# Design review of a minibinder against Pseudo-HPr

Target, Pseudo-HPr from Gammaproteobacteria: MFQLSQQDIHLGAAASGKQEAIRQVAAALTSAGCVSAAYVDGMLQRELQTSTYLGNGIAIPHGTTDTRDLVLNTGVQVFQFPQGIEWGEGQTAYVVIRYCRAFR

Starting binder, 73 residues: MSLEEEIKKFLSIDEEKVPEEYRPLFRYFKRWIEDLYENPKKFEGYPYEEVREAVLVGNEIMDYIFKEHGLSQ

In silico complex, binder last:
């Protein structure tokens, strides 16, 4: 079980594209203390490998395996992009989530 | 809770009890979770932990929303 706060849910968000959306999610994770500031680079790099789209408008960007140590505390960030974000291959993400689990 | 129990928990939520500002977010999760429940073979190409995490997040979001609005499912 993880604790949510008002700052973990972002309704009506906007981004110009997938990379900006990932940066917004990572910045929110950093501000919440869930990841170190360098985690965003791992998230962007991971997305180049394969898409993190889960179907039906949901994407779950995450970092590369070697950035696991940058996860500091368990937490989640949820972004709703009502106008949609191109996630590649004709896919559109309207909800972008990242759940980070710290191994303690 | 098992993944099946988490799915059933989410799908038991009455949309009319969801505060209006959160209904679009709720509907994206609901549509996704219904598809997972009804068409699980479509999701076999995704890592199990990522699918499970998305369902868990859906339930945790709704628990938070209901708690903050003094509501129950």
């Amino acid at each position: 079980m993880f604790q949510l706060s008002q700052q973990d849910i972002h309704l009506g968000a906007a981004a110009s594209g997938k990379q900006e959306a990932i940066r917004q999610v990572a910045a929110a994770l950093t501000s919440a203390g869930c990841v170190s500031a360098a985690y965003v680079d791992g998230m962007l790099q991971r997305e180049l490998q394969t898409s993190t789209y889960l179907g039906n408008g949901i994407a779950i960007p995450h970092g590369t395996t070697d950035t696991r140590d940058l996860v500091l505390n368990t937490g989640v960030q949820v972004f709703q992009f009502p106008q949609g974000i191109e996630w590649g291959e004709g896919q559109t993400a309207y909800v972008v989530i990242r759940y980070c689990r710290a191994f303690r | 809770m098992s993944l099946e129990e988490e799915i059933k928990k989410f799908l038991s939520i009455d949309e009319e009890k969801v505060p209006e500002e959160y209904r679009p977010l709720f509907r994206y999760f609901k549509r996704w979770i219904e598809d997972l429940y009804e068409n699980p073979k479509k999701f076999e190409g995704y890592p199990y932990e990522e699918v499970r995490e998305a369902v868990l997040v859906g339930n945790e979001i709704m628990d938070y929303i209901f708690k903050e609005h003094g509501l129950s499912q």

The site was a hydrophobic strand surface, including the target's Val76, Val78, Val95, Ile97 and Tyr99, bordered by its N-terminal segment and a loop carrying Leu54 through His62. The binder's second helix laid Leu25, Tyr28, Phe29 and Trp32 across the strands and loop. Its fourth helix ran from Glu50, beside target His62, to Tyr64, against the N-terminal segment. All structures and binding effects described here were computed, not measured.

## The fourth helix and the edges of the site

Trial 1 changed binder Tyr64 to Ile, and the predicted strength of binding shrank sharply. The tyrosine had rested against target Leu4, Ser5 and Ile9 and hydrogen bonded to the backbone of Gln6, whereas isoleucine reached only Leu4. Binder Tyr22 and Glu68 picked up contacts with Gln6, but packing was lost farther along the fourth helix. A short, branched side chain probably could not replace the ring's reach and hydroxyl.

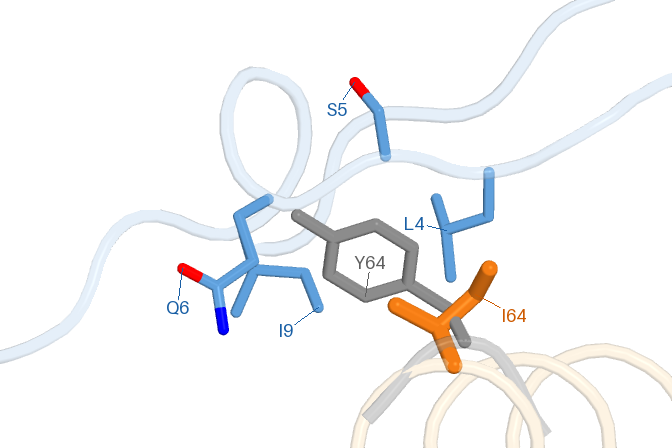
Binder Tyr64 to Ile, with the old side chain in gray, the new one in orange, and target Leu4, Ser5, Gln6 and Ile9 in blue. The close-ups each come from a single predicted structure, whose polar contacts are dashed; the text follows the consensus of the predictions, so the two can differ.

Trial 2 concerned Glu60 to Ser in the binder, and modelled binding held. Both side chains lay against target Phe2, suggesting that the glutamate's charge added little.

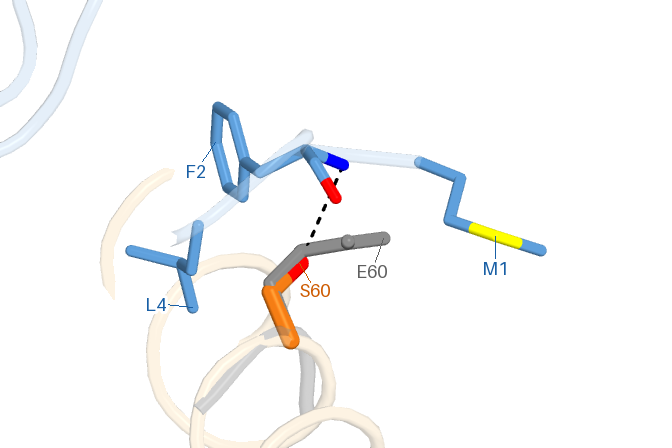
Binder Glu60 to Ser beside target Met1, Phe2 and Leu4.

After binder Arg31 to Lys in trial 3, the computed interface was plausibly as stable as before. The mutation kept the positive charge, and either residue only grazed target Asn56.

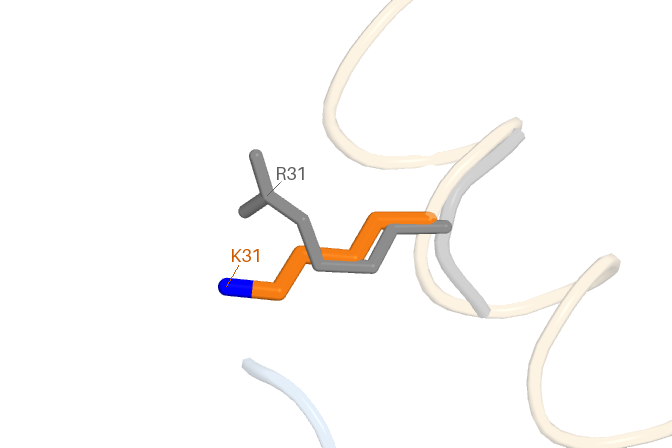
Binder Arg31 to Lys, with no target residue near enough to be drawn.

Trial 4 modified the binder through Phe29 to Met, Tyr46 to Ile and Glu50 to Thr, and its predicted affinity fell. Phe29 had covered target Ile58, Val95 and Ile97, while methionine scarcely reached Ile58. Threonine gave up the glutamate's packing against target Ile60 and its hydrogen bond to His62, though Ile46 still met target Leu54. The losses at positions 29 and 50 were both plausible causes and could not be separated.

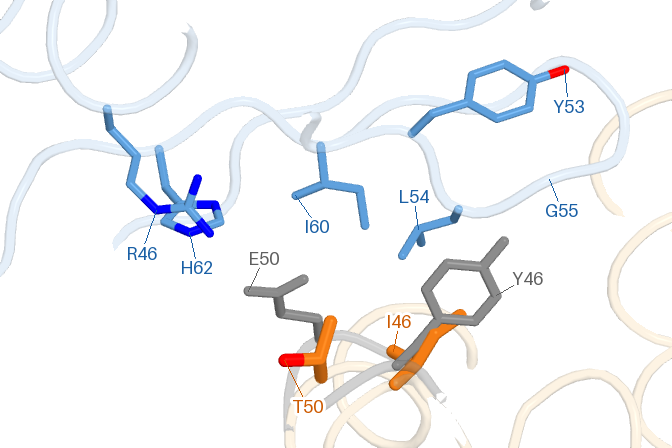
Binder Glu50 to Thr and Tyr46 to Ile near target Tyr53, Leu54, Ile60 and His62.

For binder Glu50 to Asp in trial 5, the predicted binding verdict was strongly favorable. Aspartate kept the hydrogen bond to target His62 and the contact with Ile60, and added packing against Leu54 and His62. Being one methylene shorter, it may have let the same acidic group fit more snugly against the loop. This variant replaced the starting binder as the working design.

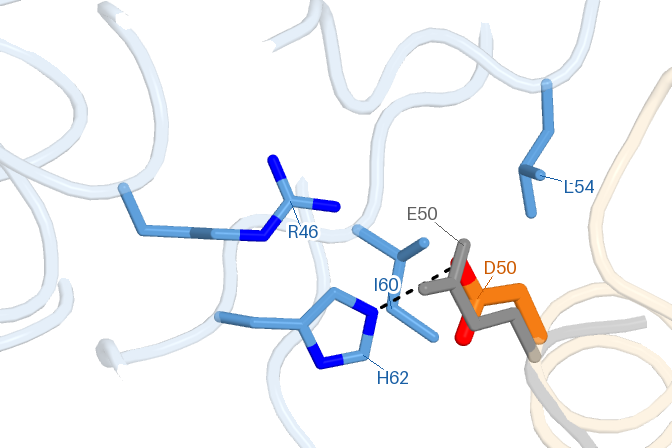
Binder Glu50 to Asp among target Leu54, Ile60 and His62.

With Glu53 to His swapped in for trial 6, the binder was expected to bind much like the working design. Histidine leaned on target Tyr99 as glutamate had, so that contact did not appear to need an acid.

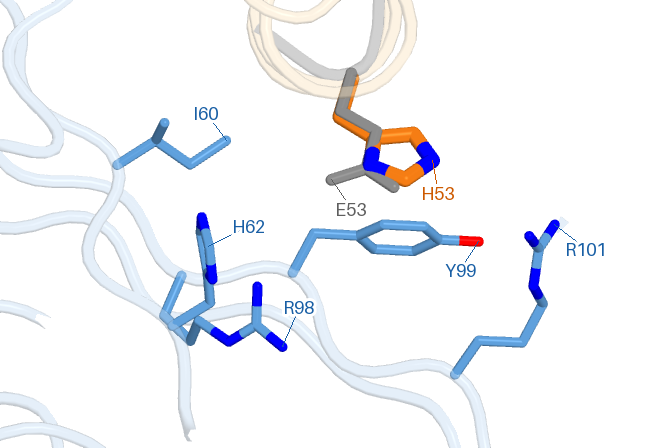
Binder Glu53 to His near target His62, Tyr99 and Arg101.

## The central strands and the Leu54 loop

In trial 7, the binder's Leu25 to Tyr variant, computed binding strength dropped steeply. Leucine had nestled among target Leu11, Val78 and Val95. Tyrosine kept the valines but lost Leu11, and binder Asp50 came away from target Ile60. The larger, more polar ring may have fitted poorly here and shifted the binder on the site.

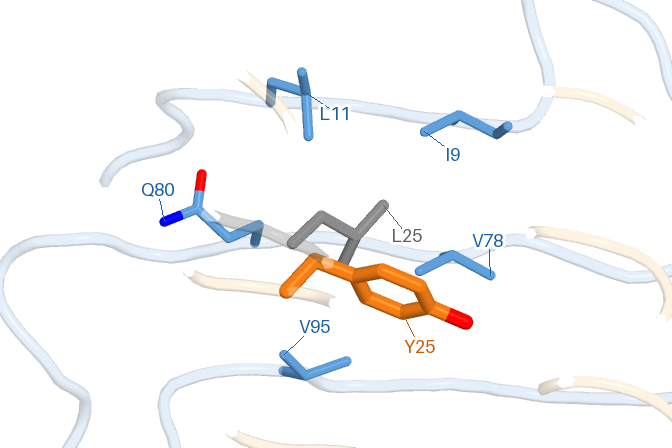
Binder Leu25 to Tyr with target Leu11, Val78, Gln80 and Val95.

Trial 8 combined Leu25 to Val, Trp32 to Met and Glu60 to Asp in the binder, and predicted binding held. Valine traded the leucine's hydrophobic partners for target Gln80. Methionine preserved the tryptophan's packing with target Leu54, Asn56 and Ile58 but not its hydrogen bonds to the backbone of Leu54 and Gly55, and position 60 stayed marginal. New contacts from binder Glu21, Tyr28 and Phe29 may have compensated. The result suggested that tyrosine's trouble at position 25 lay more in its bulk than in the lost contact.

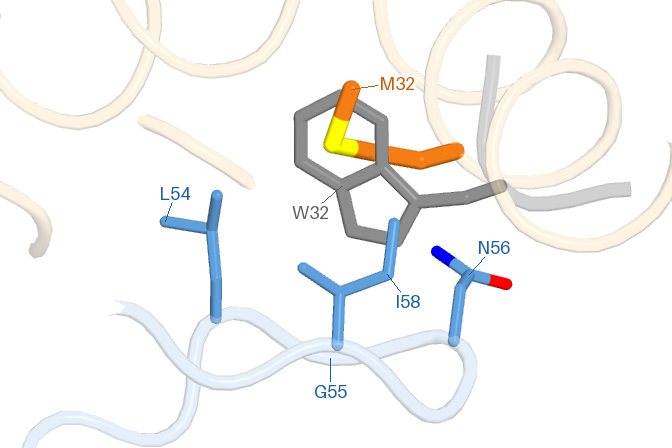
Binder Trp32 to Met against target Leu54, Gly55, Asn56 and Ile58.

After binder Phe43 to Asp, Tyr46 to Arg and Asp50 to Gln in trial 9, the modelled interface was plausibly much less stable. Glutamine retained target Ile60 but lost Leu54 and His62, hydrogen bond included. Arginine replaced the tyrosine's packing on target Leu54 with a hydrogen bond to its backbone, and position 43 lost its faint touch on the loop. Binder Trp32 also lost its bond to target Gly55. A looser hold on the whole loop was the likely cause.

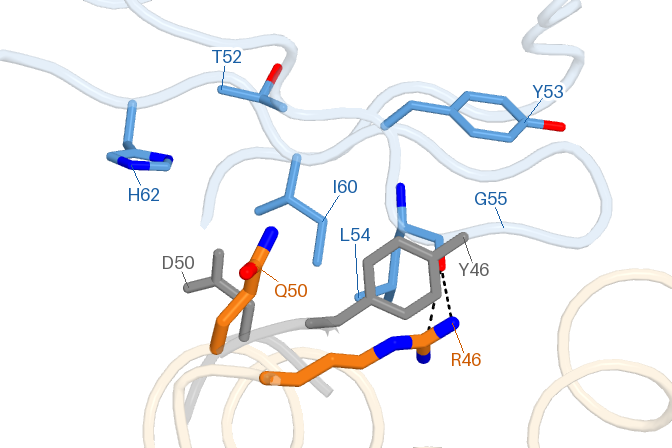
Binder Asp50 to Gln and Tyr46 to Arg near target Leu54, Gly55, Ile60 and His62.

Trial 10 altered the binder through Tyr28 to His, Trp32 to Phe and Asp50 to Met, and its expected affinity declined. Histidine kept the contacts with target Tyr94 and Val95. Phenylalanine, lacking the indole NH, lost the backbone hydrogen bonds, along with the contact to target Asn56. Methionine lay against target Thr52 and Ile60 with no bond to His62. Since trial 8 had tolerated losing the tryptophan's bonds, position 50 was the stronger suspect, though it was not isolated.

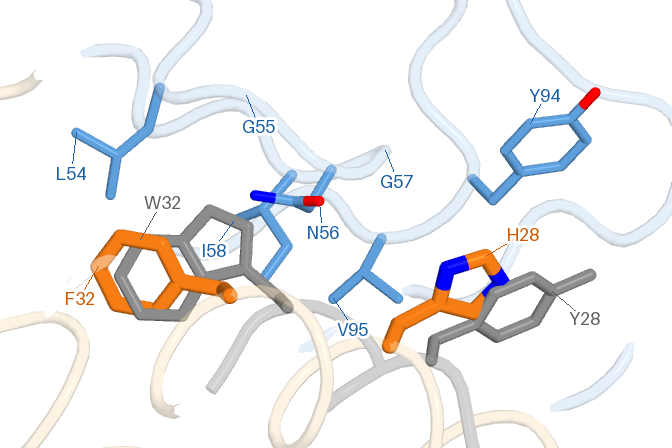
Binder Trp32 to Phe and Tyr28 to His with target Leu54, Asn56, Ile58, Tyr94 and Val95.

## The N-terminal segment and the strand surface

For binder Glu60 to Asn in trial 11, the computed verdict on binding was neutral. In the working design the glutamate only brushed target Phe2 and Leu4. Asparagine sat more firmly against Phe2, but a small polar group apparently gained little there.

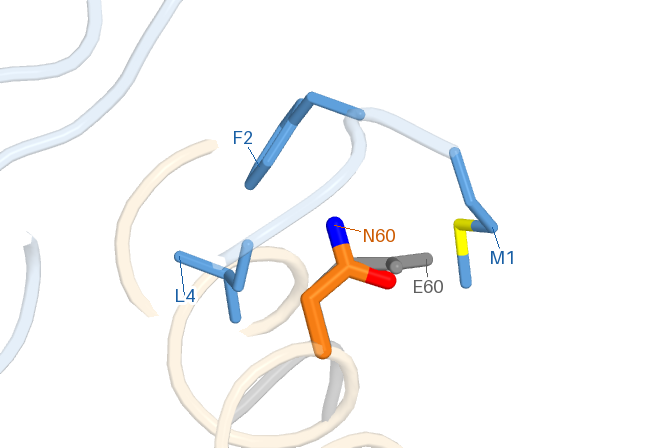
Binder Glu60 to Asn beside target Met1, Phe2 and Leu4.

Swapping binder Tyr28 to Leu in trial 12 left predicted binding level with the working design. Leucine met the same target residues, Tyr94 and Val95, although binder Leu25 slipped off target Val78. An aromatic ring seemed dispensable at position 28.

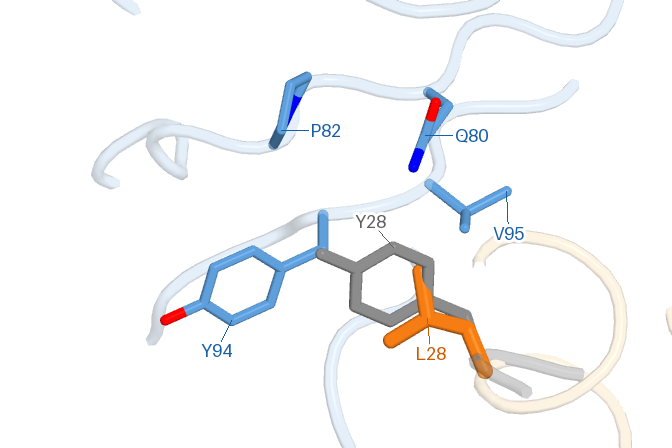
Binder Tyr28 to Leu near target Gln80, Pro82, Tyr94 and Val95.

For the binder carrying Pro24 to Thr, Tyr28 to Phe and Phe29 to Gly in trial 13, modelled binding strength shrank greatly. Contacts at positions 24 and 28 were unchanged, but glycine abandoned target Ile58 and Val95, and binder Asp50 lost its hold on target Ile60 and His62. Removing a large hydrophobic side chain can leave a cavity, and glycine also destabilizes helices. Position 29 was therefore the likeliest cause, though it was never changed alone.

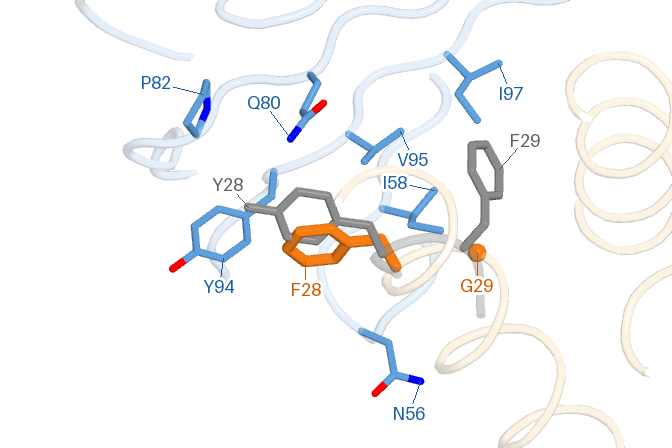
Binder Tyr28 to Phe and Phe29 to Gly facing target Ile58, Tyr94, Val95 and Ile97.

Trial 14 concerned binder Glu60 to Met, and predicted binding improved. Where glutamate had skimmed target Phe2 and Leu4, methionine settled against Tyr99, and a salt bridge appeared between binder Glu49 and target Arg101. Serine, asparagine and, in combination, aspartate had made no difference here, so a long nonpolar side chain probably suited these aromatic and aliphatic neighbors better. Met60 joined Asp50 in the working design.

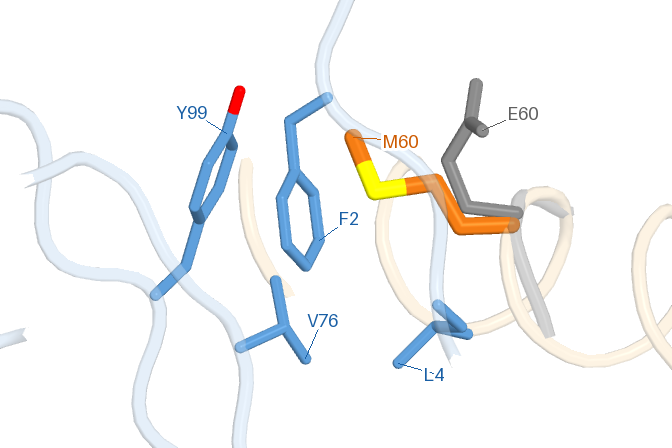
Binder Glu60 to Met among target Phe2, Leu4, Val76 and Tyr99.

## Around target Tyr99 and Arg101

After binder Pro24 to Tyr, Asp50 to Tyr and Glu53 to Met in trial 15, the predicted interface was plausibly far less stable. Position 24 remained at the fringe, and Tyr50 reproduced the aspartate's contacts with target Ile60 and His62, including the hydrogen bond. Methionine stayed on target Tyr99 but could not form the salt bridge that Glu53 by then made with target Arg101, and the bridge from binder Glu49 disappeared too. Removing acidic groups near His62 and Arg101 may have been costly, as may the added bulk at position 50.

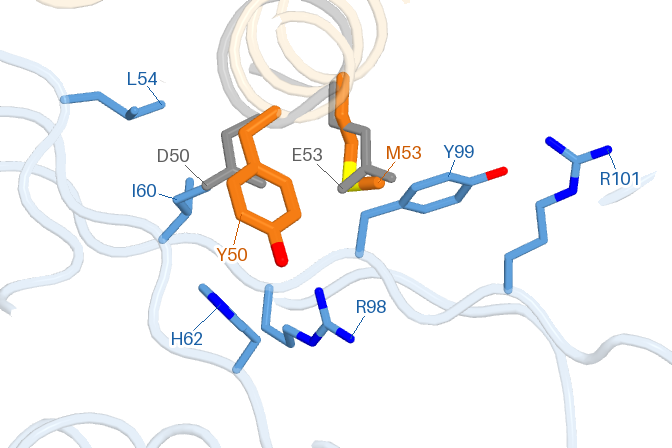
Binder Asp50 to Tyr and Glu53 to Met with target Ile60, His62, Tyr99 and Arg101.

Trial 16 modified the binder through Tyr28 to Val, Glu53 to Asp and Ile61 to Ala, and its computed affinity rose. Valine exchanged target Tyr94 for Ile58 while keeping Val95, and aspartate preserved both the Tyr99 contact and the Arg101 salt bridge. Alanine withdrew from target Val78, while neighboring binder Met60 spread onto target Phe2, Leu4 and Val76.

The smaller side chains may together have let the helices seat more closely, outweighing the loss of binder Glu49's salt bridge and Tyr64's backbone hydrogen bond. No single mutation could be credited, and all three were carried into the working design.

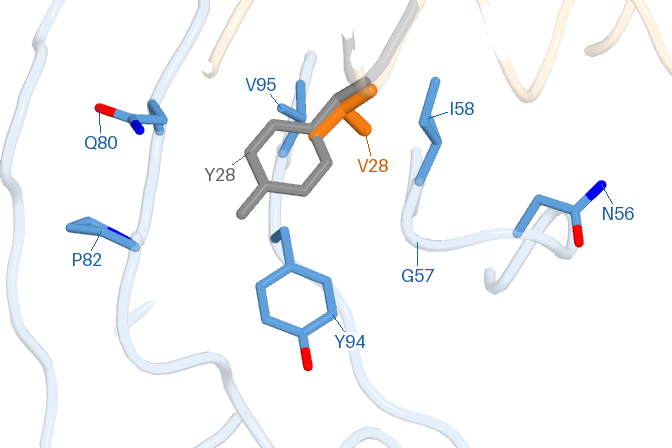
Binder Tyr28 to Val near target Gly57, Ile58, Tyr94 and Val95.

## The second helix and the periphery

For binder Glu6 to Gln, Val28 to Thr and Leu71 to Ile in trial 17, the predicted binding verdict was neutral. Threonine, similar in shape to valine, kept the contacts with target Ile58 and Val95. Position 6 lost a glancing contact with target Met1, and position 71 had no lasting partner before or after.

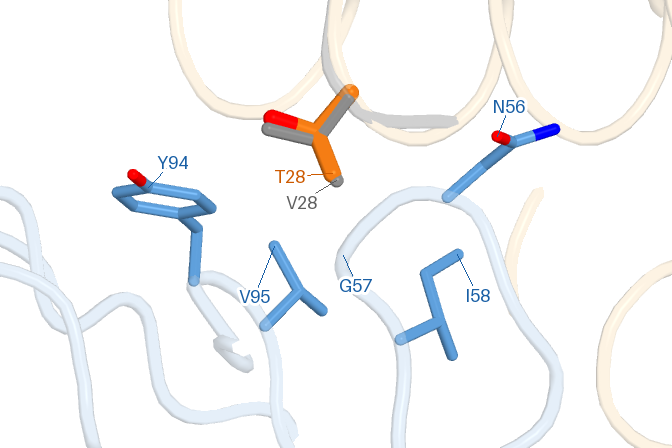
Binder Val28 to Thr beside target Asn56, Ile58, Tyr94 and Val95.

With Asp35 to Leu swapped in for trial 18, the binder was modelled to bind about as well as the working design. A hydrogen bond to target Asn56 gave way to packing against the same residue, apparently an even exchange.

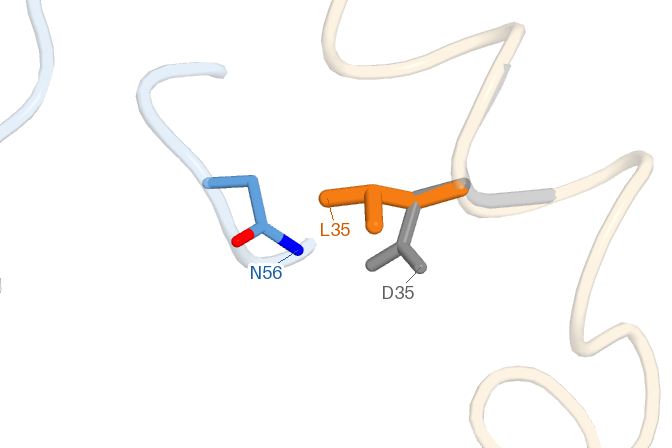
Binder Asp35 to Leu next to target Asn56.

For binder Glu6 to Gln alone, in trial 19, the expected strength of binding persisted. Acid and amide each made only passing contact with target Met1, so the charge probably mattered little.

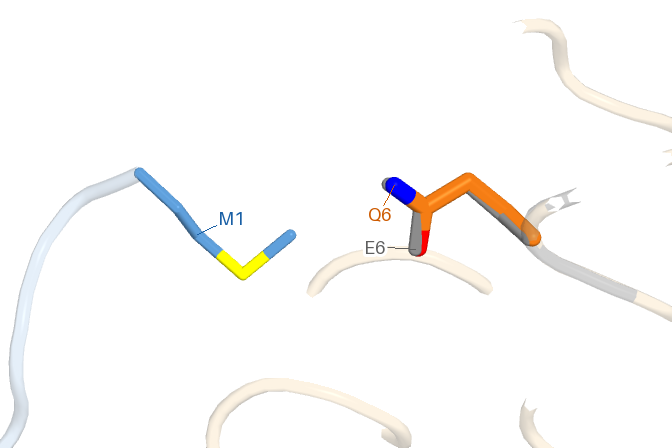
Binder Glu6 to Gln near target Met1.

## The interface as a whole

The best design overall came from trial 16 and was predicted to bind far better than the start. It carried Tyr28 to Val, Glu50 to Asp, Glu53 to Asp, Glu60 to Met and Ile61 to Ala.

Its sequence: MSLEEEIKKFLSIDEEKVPEEYRPLFRVFKRWIEDLYENPKKFEGYPYEDVRDAVLVGNMAMDYIFKEHGLSQ

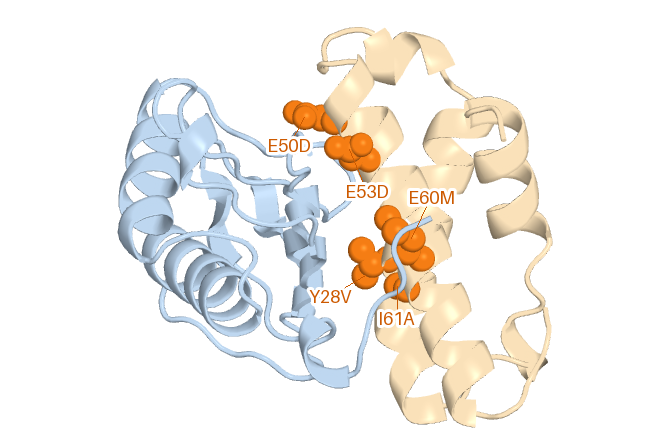
The final complex, with the target in pale blue, the binder in pale orange and the side chains that differ from the start as orange spheres.

The predictions favored a hydrophobic center with acidic residues at one edge. The clearest preferences, each shown by a single mutation, were a short acid at binder position 50, hydrogen bonded to target His62, and methionine at position 60, between target Tyr99 and the N-terminal segment. Tyrosine at 64 was strongly preferred to isoleucine, and leucine at 25 to tyrosine. Combined mutations gave less direct support for phenylalanine at 29, an acid at 53 facing target Arg101, and smaller residues at 28 and 61. Binder Trp32, Tyr46 and Val57 supplied further packing, although methionine was tolerated at 32 in one combination and Val57 was never varied.

The models argued against a bulky ring at binder position 25, a shortened side chain at 64, and combinations that replaced Phe29 or Asp50, even when a hydrogen bond to target His62 survived. The mutations tried at binder positions 6, 31, 35 and 71 left predicted binding about the same, making these the more promising places to adjust other properties.